The site on this target, a zinc finger CGNR domain-containing protein from Actinomycetes, poses a mixed chemical problem. Helices, a short strand and neighbouring loops place hydrophobic side chains close to both acidic and basic ones, so a binder must cover greasy surface while accommodating charges of either sign. The binder here is an antibody Fv, numbered sequentially along each chain. All structures and outcomes described come from computer prediction, and none is an experimental measurement.

Target sequence: MTPPVDWPGLADEELLVAVANTAHGERDEFADAGSVRAWWRSVGPPLPARRGRSAPDDGVAMLRDLRAVIRRLALRNNGIEAHPGQASDLDTLTLRLDLRATPTLRADPSGDLARDIGAATVAALLRAMARPGWPRVKACRGDDCRWVYVDQSRNTSRRWCDMANCGNRAKIATFRARHQPAR

Starting design: VH: QVQLVQSGAEVKKPGASVKVSCKASGYSLLFNSISWVRQAPGQGIEWMGWIDFLISKPNYAQKVQGRVTMTTDRSTSTAYMDLRSLRSDDTAVYYCARNGSPYYISDDGDDGMDVWGQGTTVTVSS VL: DVVMTQSPLSLPVTLGQPASISCRSSQSLVDGFGDTDLNWFQQRPGQSPRRLIYKASNRSSGVPDRFSGSGSGTDFTLKISRVEAEDVGFYYCMQDLFSPYTFGGGTKVEIK

Predicted structure:
């Protein structure tokens, strides 16, 4: 017998990367509940069919705050300490124990998509932070760039993302300044 | 093995639009990007831009910006390229090609258009 | 835009003999990670391109070992140690360091 794949159907680091990269420039997948729903439709499976929604209309704001937490922790993994932002009500997200195999934490379903994504993401963060690979989850060091990526280099030496070509621009600028010929 | 399957050939008149699809077969491209290129008859290859699936923000070559729209459907692992205001010199075979992941970065990763679609012939004639 | 210049444009070859194609870029292709962002593609008649070489010298999976790439900076070479009949077609170099990504003009390999 094969148990069903547990929601949200992503590996821990995949979920963290997906959540952390939901904003770039003026675009934000976490702008409102509709945007979260549209985004999630393309990233993961729908919530299991249920009626009955948890009360608070605060899940979208919690997702934005959680994105900021993940980015800050990932930036710390890349050698830059950032001050924690305002704490939100993230500590009101509930997790449940799952003791069926290797003990773990899972989202405690509320029936609200944004809160349930948030809870699943917190569970994934806690598991990922407990593993030796956690320092490989980094945020780009580039100015204005906080793309989150997984550094799979052998020396854990990547400091910039490939998305905005940030490491390449920084190295080229330094090379040109050093080797600019006298006129 | 990853395969990219493109939509079928199109014959269009000048001024029309064409939308070419590129679908990964049995594989999720959520953490990957797709480049679009074209090859006019008897000519070399021109890169048109790329789009990633996670944020779905296109990056167009400057020369085609304004006439091209690239989009994705992350749930079906499908990329689209829509070229508007067609001219006879847009007649070409259009290809999609997978880039490596901008989110999972390794020293010896296999990136840079490693998997190609079969091509979509677009003929623009009056 | 980075200009990619290939030579020769046409390369008649004899089966079983070596062949060599040159590519030159107008700028260094060494990226911020120390990799050289130069690729080689083969396009057989009537087919889509197939990547042979990435990062200047690494063979893609399934590419026969008679193909090899070399070079760094701005000057690159694709070699075929022993040409076979299925090697007929066009060969392109491509840089993917600077936007827009640019290809060489191509080299037609054909049997004498």
């Amino acid at each position: 017998m094969t148990p069903p794949v547990d929601w949200p159907g992503l590996a821990d680091e995949e979920l963290l990367v997906a959540v952390a990269n939901t904003a770039h420039g003026e675009r934000d997948e976490f702008a409102d509940a509709g945007s979260v729903r549209a985004w999630w439709r393309s990233v993961g499976p729908p919530l299991p069919a249920r009626r009955g929604r948890s009360a608070p209309d605060d899940g979208v704001a919690m997702l934005r705050d959680l994105r900021a937490v993940i980015r800050r922790l990932a930036l710390r993994n890349n050698g830059i300490e950032a001050h924690p932002g305002q704490a939100s009500d993230l500590d009101t997200l509930t997790l449940r124990l799952d003791l069926r195999a290797t003990p773990t934490l899972r989202a405690d379903p509320s029936g609200d998509l944004a809160r349930d994504i948030g809870a699943a993401t917190v569970a994934a963060l806690l598991r990922a932070m407990a593993r030796p690979g956690w320092p490989r989850v980094k945020a780009c060091r580039g100015d204005d760039c906080r793309w989150v990526y997984v550094d799979q280099s052998r020396n854990t030496s990547r400091r910039w993302c490939d998305m905005a070509n940030c490491g390449n621009r920084a190295k080229i600028a330094t090379f040109r300044a050093r080797h600019q010929p006298a006129r | 093995q990853v395969q990219l399957v493109q939509s079928g050939a199109e014959v269009k008149k000048p001024g029309a639009s064409v939308k070419v699809s590129c679908k990964a077969s049995g594989y999720s491209l959520l953490f990957n990007s797709i480049s679009w290129v074209r090859q006019a008859p008897g000519q070399g290859i021109e890169w048109m831009g790329w789009i990633d699936f996670l944020i779905s923000k296109p990056n167009y070559a400057q020369k085609v910006q304004g006439r091209v729209t690239m989009t994705t459907d992350r749930s079906t692992s499908t990329a689209y390229m829509d070229l508007r205001s067609l001219r006879s010199d847009d007649t070409a075979v259009y290809y999609c090609a997978r880039n490596g992941s901008p989110y999972y970065i390794s020293d010896d990763g296999d990136d840079g258009m490693d998997v190609w679609g079969q091509g979509t012939t677009v003929t623009v004639s009056s | 835009d980075v200009v990619m210049t290939q030579s020769p444009l046409s390369l008649p070859v004899t089966l079983g003999q070596p062949a060599s194609i040159s590519c030159r870029s107008s700028q260094s292709l060494v990226d911020g990670f120390g990799d050289t962002d130069l690729n080689w593609f083969q396009q057989r008649p009537g087919q889509s391109p197939r990547r042979l070489i990435y990062k200047a010298s690494n063979r893609s999976s399934g590419v026969p070992d008679r193909f090899s790439g070399s070079g760094s900076g701005t000057d690159f070479t694709l070699k075929i140690s022993r040409v076979e009949a299925e090697d007929v077609g066009f060969y392109y170099c491509m840089q993917d360091l600077f936007s827009p990504y640019t290809f060489g003009g191509g080299t037609k390999v054909e049997i004498k």

In the starting design, which is the first baseline, the third heavy-chain binding loop (CDR-H3) pairs its backbone with target Val150 and Gln152. Other heavy-chain residues cover target Val17, Ala18, Val43 and Met163, while the light chain reaches target Arg158, Asn168 and Ile172.

With aspartate in place of heavy-chain Leu30 and arginine in place of heavy-chain Ser56, the first variant ranks far lower. Leu30 normally rests against target Val43, and Ser56 only grazes target Arg27. The variant has no reliable binding position, so its contacts are unknown, but a carboxylate is plausibly a poor partner for valine.

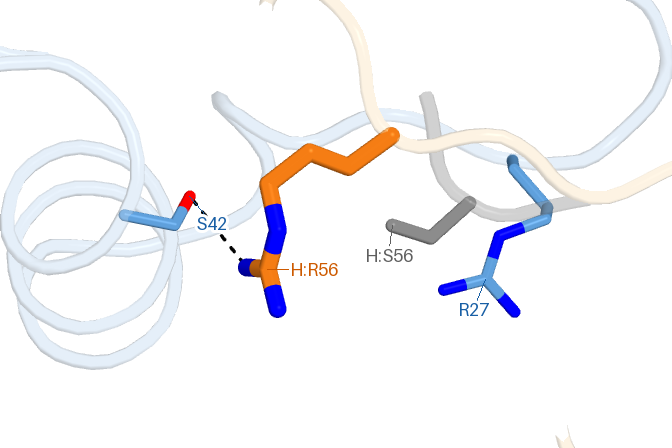
Arginine in place of heavy-chain Ser56 near target Arg27 and Ser42, with the old side chain gray, the new one orange and target residues blue. The close-ups each come from a single predicted structure, whose polar contacts are dashed; the text goes by what most predictions agree on, which may be fewer bonds.

Arginine in place of heavy-chain Ser56, paired with isoleucine in place of light-chain Phe33, underperforms in silico. Arg56 forms a salt bridge with target Glu29 but sits near the like charge of target Arg27, and heavy-chain Arg74 loses its own bridge to Glu29. Ile33 keeps the contact with target Arg158 and adds Trp160. The binder shifts, and Leu30 leaves target Val43. Since Arg56 still permits a defined complex, Asp30 is the likelier cause of the earlier collapse.

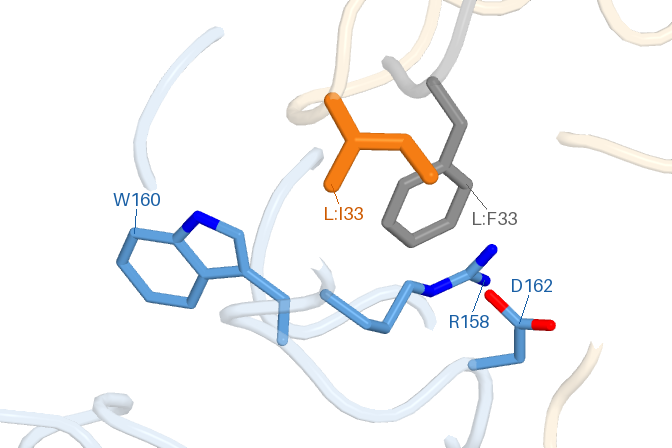
Isoleucine in place of light-chain Phe33, with target Arg158, Trp160 and Asp162.

Asparagine in place of heavy-chain Ser56 and valine in place of heavy-chain Tyr103 are expected to reduce affinity sharply. No dependable complex emerges. In the baseline, Tyr103 lies against target Val17, Asn21, Trp147 and Met163 while its backbone hydrogen-bonds to Val150. Valine is probably too short to fill that space, although Asn56 may also contribute.

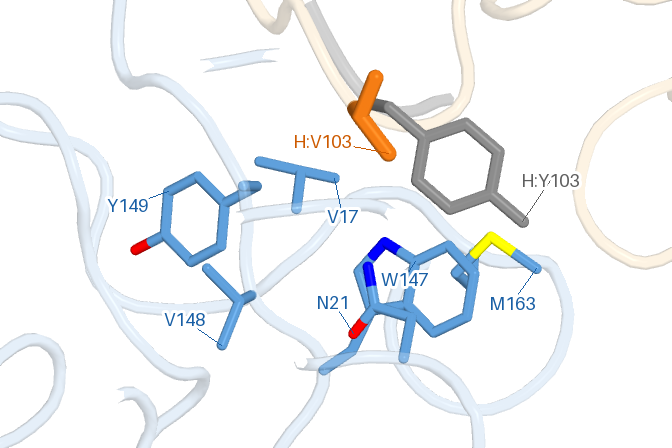
Valine in place of heavy-chain Tyr103, with target Val17, Asn21, Trp147 and Met163 among the residues drawn.

Tyrosine in place of heavy-chain Ile105 and threonine in place of light-chain Leu97 leave the ranking essentially unchanged. Like isoleucine, Tyr105 lies along target Tyr149, Arg158, Cys161 and Asp162, and it adds hydrogen bonds to the backbones of Ser153 and Asp162. At position 97, side-chain packing against target Asn168 gives way to a hydrogen bond from the binder backbone. The extra polar contacts bring no net gain, and the baseline stays.

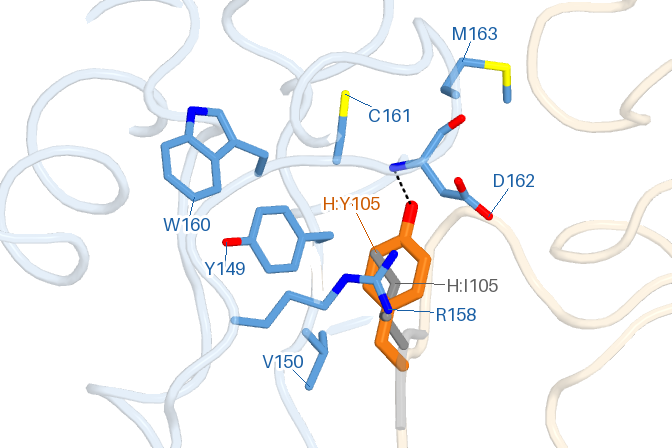
Tyrosine in place of heavy-chain Ile105, with nearby target residues including Tyr149, Arg158 and Asp162.

A variant with arginine in place of heavy-chain Ile105 and tryptophan in place of light-chain Phe33 performs about as well as the baseline in silico. Arg105 gives up packing with target Tyr149, Arg158 and Cys161 but forms a salt bridge with Asp162. Trp33 still covers target Arg158, and the binder shifts. Isoleucine, tyrosine and arginine all preserve the backbone pairing at position 105, which may explain its tolerance.

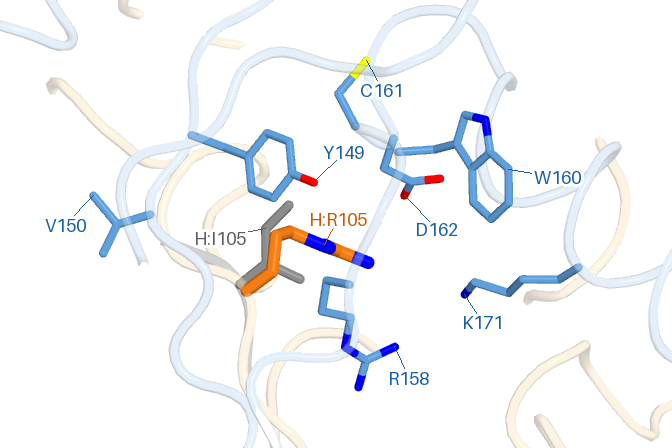
Arginine in place of heavy-chain Ile105, with target residues including Tyr149, Val150 and Asp162.

The combination of tryptophan in place of heavy-chain Ser56 and tryptophan in place of heavy-chain Asp108 ranks lower. Trp56 gains contact with target Arg27 and Ser42, whereas Trp108 merely leans on target Arg154, with which the aspartate forms a salt bridge. Added bulk may fail to repay the lost charge pair, but every variant that replaces Ser56 also fares worse, so either substitution could be responsible.

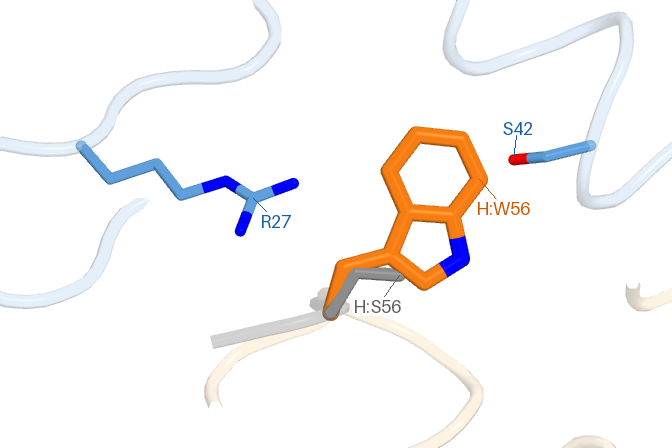
Tryptophan in place of heavy-chain Ser56, beside target Arg27 and Ser42.

With aspartate in place of both heavy-chain Ile55 and heavy-chain Pro102, the modelled interface deteriorates severely. The binder finds no settled position. Ile55 ordinarily touches target Trp147, and Pro102 touches target Met163. Charges on these largely nonpolar surfaces would be costly to strip of water, and Asp102 might also be repelled by target Asp162.

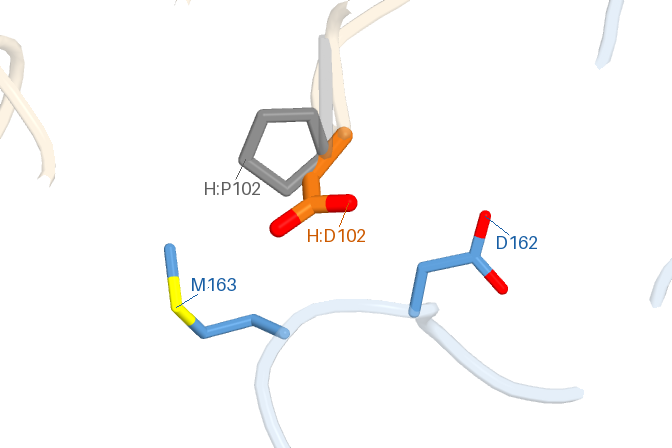
Aspartate in place of heavy-chain Pro102, overlaid on the baseline pose near target Asp162 and Met163.

Valine in place of heavy-chain Leu54, together with aspartate in place of heavy-chain Tyr103, underperforms by a wide margin in silico. Again the placement is uncertain. Valine shortens the side chain that reaches target Ala18, and aspartate puts a charge where the ring meets target Val17 and Trp147. As with Val103, losing the aromatic ring is a likely cause.

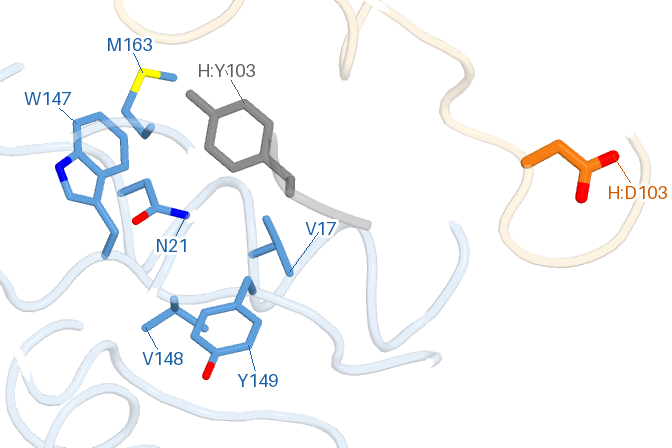
Aspartate in place of heavy-chain Tyr103, overlaid on the baseline pose among target residues including Val17, Asn21 and Trp147.

Aspartate in place of heavy-chain Leu54 and tyrosine in place of light-chain Leu97 rank far below the baseline. With no trustworthy complex, the explanation rests on the old contacts. Target Ala18 offers a carboxylate only a methyl group, and tyrosine may be too large beside target Asn168, where the smaller threonine is accommodated.

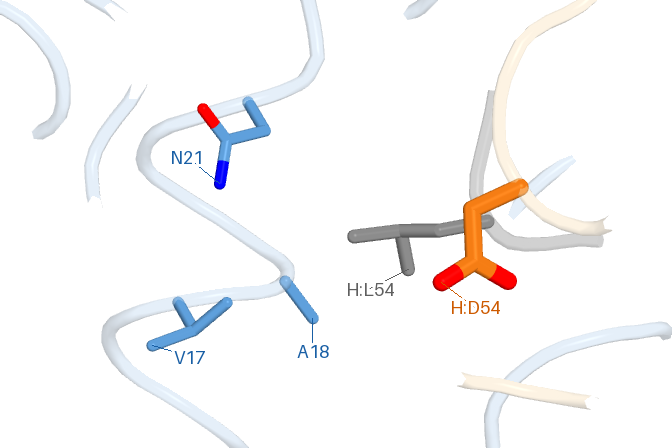
Aspartate in place of heavy-chain Leu54, overlaid on the baseline pose beside target Val17, Ala18 and Asn21.

Isoleucine in place of light-chain Gly32 and histidine in place of light-chain Phe98 are expected to enhance affinity. Gly32 offers only a backbone hydrogen bond to target Asn168, whereas Ile32 lays a hydrocarbon side chain on target Trp160. His98 has no persistent partner, so the contact with target Ile172 disappears. The binder shifts, bringing heavy-chain Arg74 against target Val43 and taking Tyr103 off Met163. The tryptophan contact is a plausible source of the gain, though it is not tested alone. Both substitutions enter the baseline.

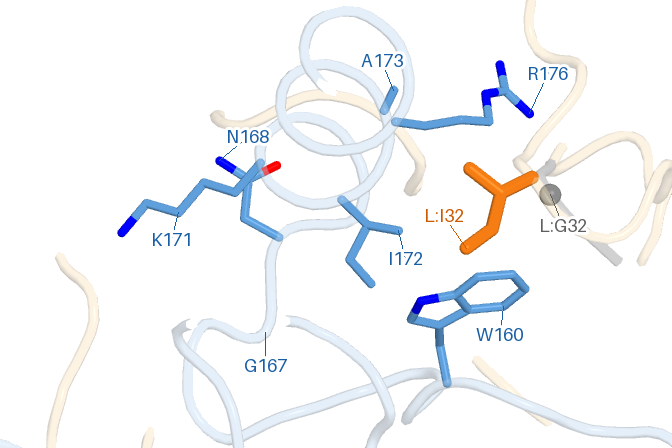
Isoleucine in place of light-chain Gly32, with target residues including Trp160, Gly167, Asn168 and Lys171.

On this baseline, glycine in place of heavy-chain Leu30 and aspartate in place of heavy-chain Tyr103 are expected to reduce affinity greatly. No well-defined complex results. Glycine removes the side chain covering target Val43, and aspartate removes the ring against target Val17 and Trp147, so hydrophobic contact is presumably lost in both places.

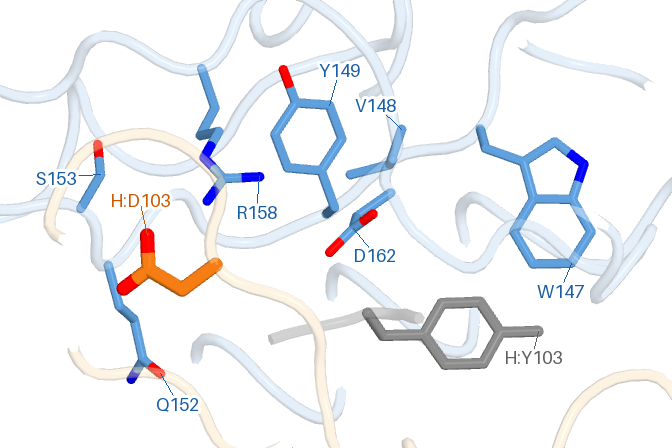
Aspartate in place of heavy-chain Tyr103, overlaid on the baseline pose near target residues including Trp147, Val148 and Tyr149.

Phenylalanine in place of heavy-chain Trp50 and valine in place of heavy-chain Lys57 rank level with the baseline. Trp50 has no consistent target contact in this baseline, and Phe50 just brushes target Asn168. Lys57 rests on target His24, whereas Val57 only skims His24 and Arg27. Both positions appear peripheral, and neither substitution is kept.

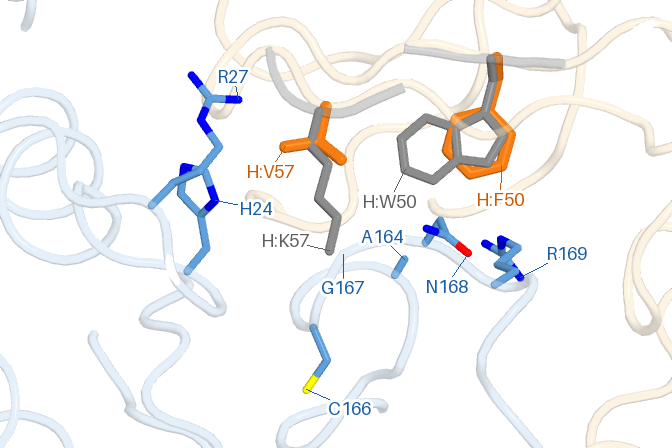
Phenylalanine in place of heavy-chain Trp50 and valine in place of heavy-chain Lys57, with target residues including His24, Arg27 and Asn168.

With phenylalanine in place of heavy-chain Tyr104 and asparagine in place of light-chain Phe33, the modelled interface improves. Phe104 retains the contacts with target Val150 and Gln152 and also reaches Glu13 and Glu14, perhaps because the ring settles closer without its hydroxyl. Asn33 still touches target Arg158, so a ring seems unnecessary there. Heavy-chain Asp111 also no longer lies near the like charge of target Asp162. These effects cannot be separated, and both substitutions are carried forward.

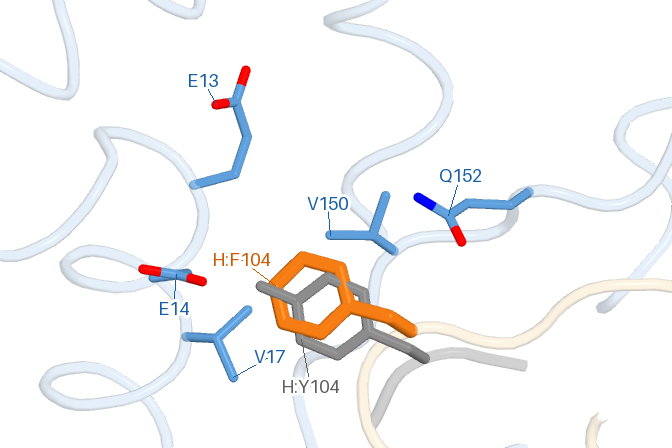
Phenylalanine in place of heavy-chain Tyr104, with target Glu13, Glu14, Val17, Val150 and Gln152.

Tryptophan in place of heavy-chain Asp52 and glutamine in place of light-chain Lys55 underperform in silico. Trp52 keeps the contact with target Met163 and adds Trp147, while Gln55 removes a positive charge near target Arg158. Both changes look favorable, and the contacts do not clearly explain the result. Crowding by the indole is possible, since heavy-chain Pro102 loses target Met163, and Leu54 takes over from Leu30 at target Val43. The baseline is retained.

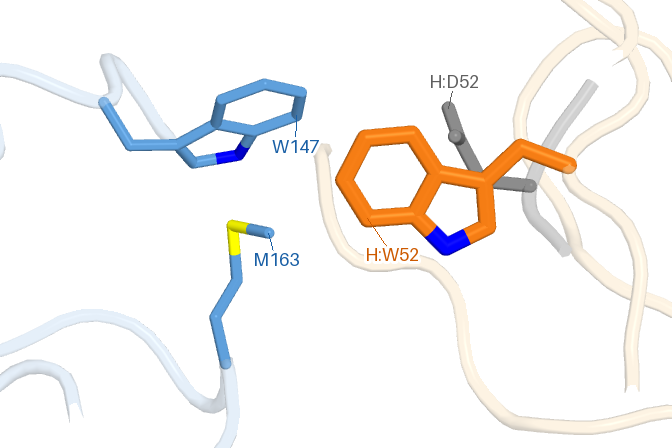
Tryptophan in place of heavy-chain Asp52, beside target Trp147 and Met163.

The best design overall therefore carries heavy-chain Phe104 and light-chain Ile32, Asn33 and His98. It ranks far higher than the starting design, and its interface is predicted with confidence.

Final design: VH: QVQLVQSGAEVKKPGASVKVSCKASGYSLLFNSISWVRQAPGQGIEWMGWIDFLISKPNYAQKVQGRVTMTTDRSTSTAYMDLRSLRSDDTAVYYCARNGSPYFISDDGDDGMDVWGQGTTVTVSS VL: DVVMTQSPLSLPVTLGQPASISCRSSQSLVDINGDTDLNWFQQRPGQSPRRLIYKASNRSSGVPDRFSGSGSGTDFTLKISRVEAEDVGFYYCMQDLHSPYTFGGGTKVEIK

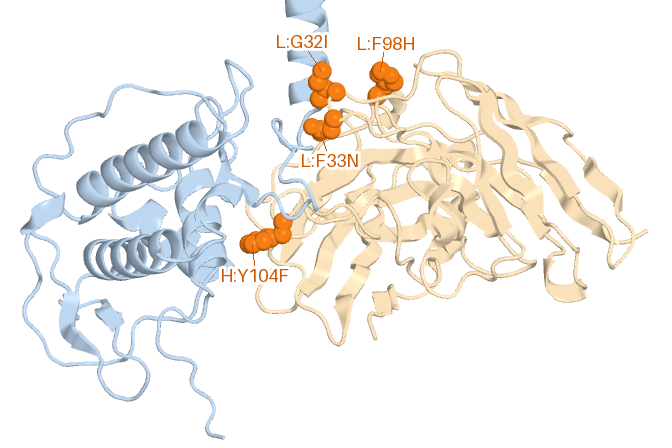
The final complex, with the target pale blue, the binder pale orange and side chains that differ from the start as orange spheres.

The predictions favor a binder whose CDR-H3 backbone pairs with target Val150, Gln152 and Ser153. They favor an aromatic ring at heavy-chain 103 against target Val17 and Trp147, and phenylalanine at 104 reaching toward Glu13 and Glu14, while position 105 accepts varied side chains. Nonpolar residues at heavy-chain 30, 54, 55 and 102 cover target Val43, Ala18, Trp147 and Met163, respectively. On the light chain, the preferred arrangement has an aliphatic side chain at 32 against target Trp160, with Asn33 and the salt-bridging Asp35 at target Arg158.

The substitutions to avoid are aspartate at those nonpolar heavy-chain positions, loss of the ring at 103, and probably larger side chains at heavy-chain 52 and 56. Because every variant combines substitutions, these preferences remain inferences, and added contacts alone do not ensure higher predicted affinity.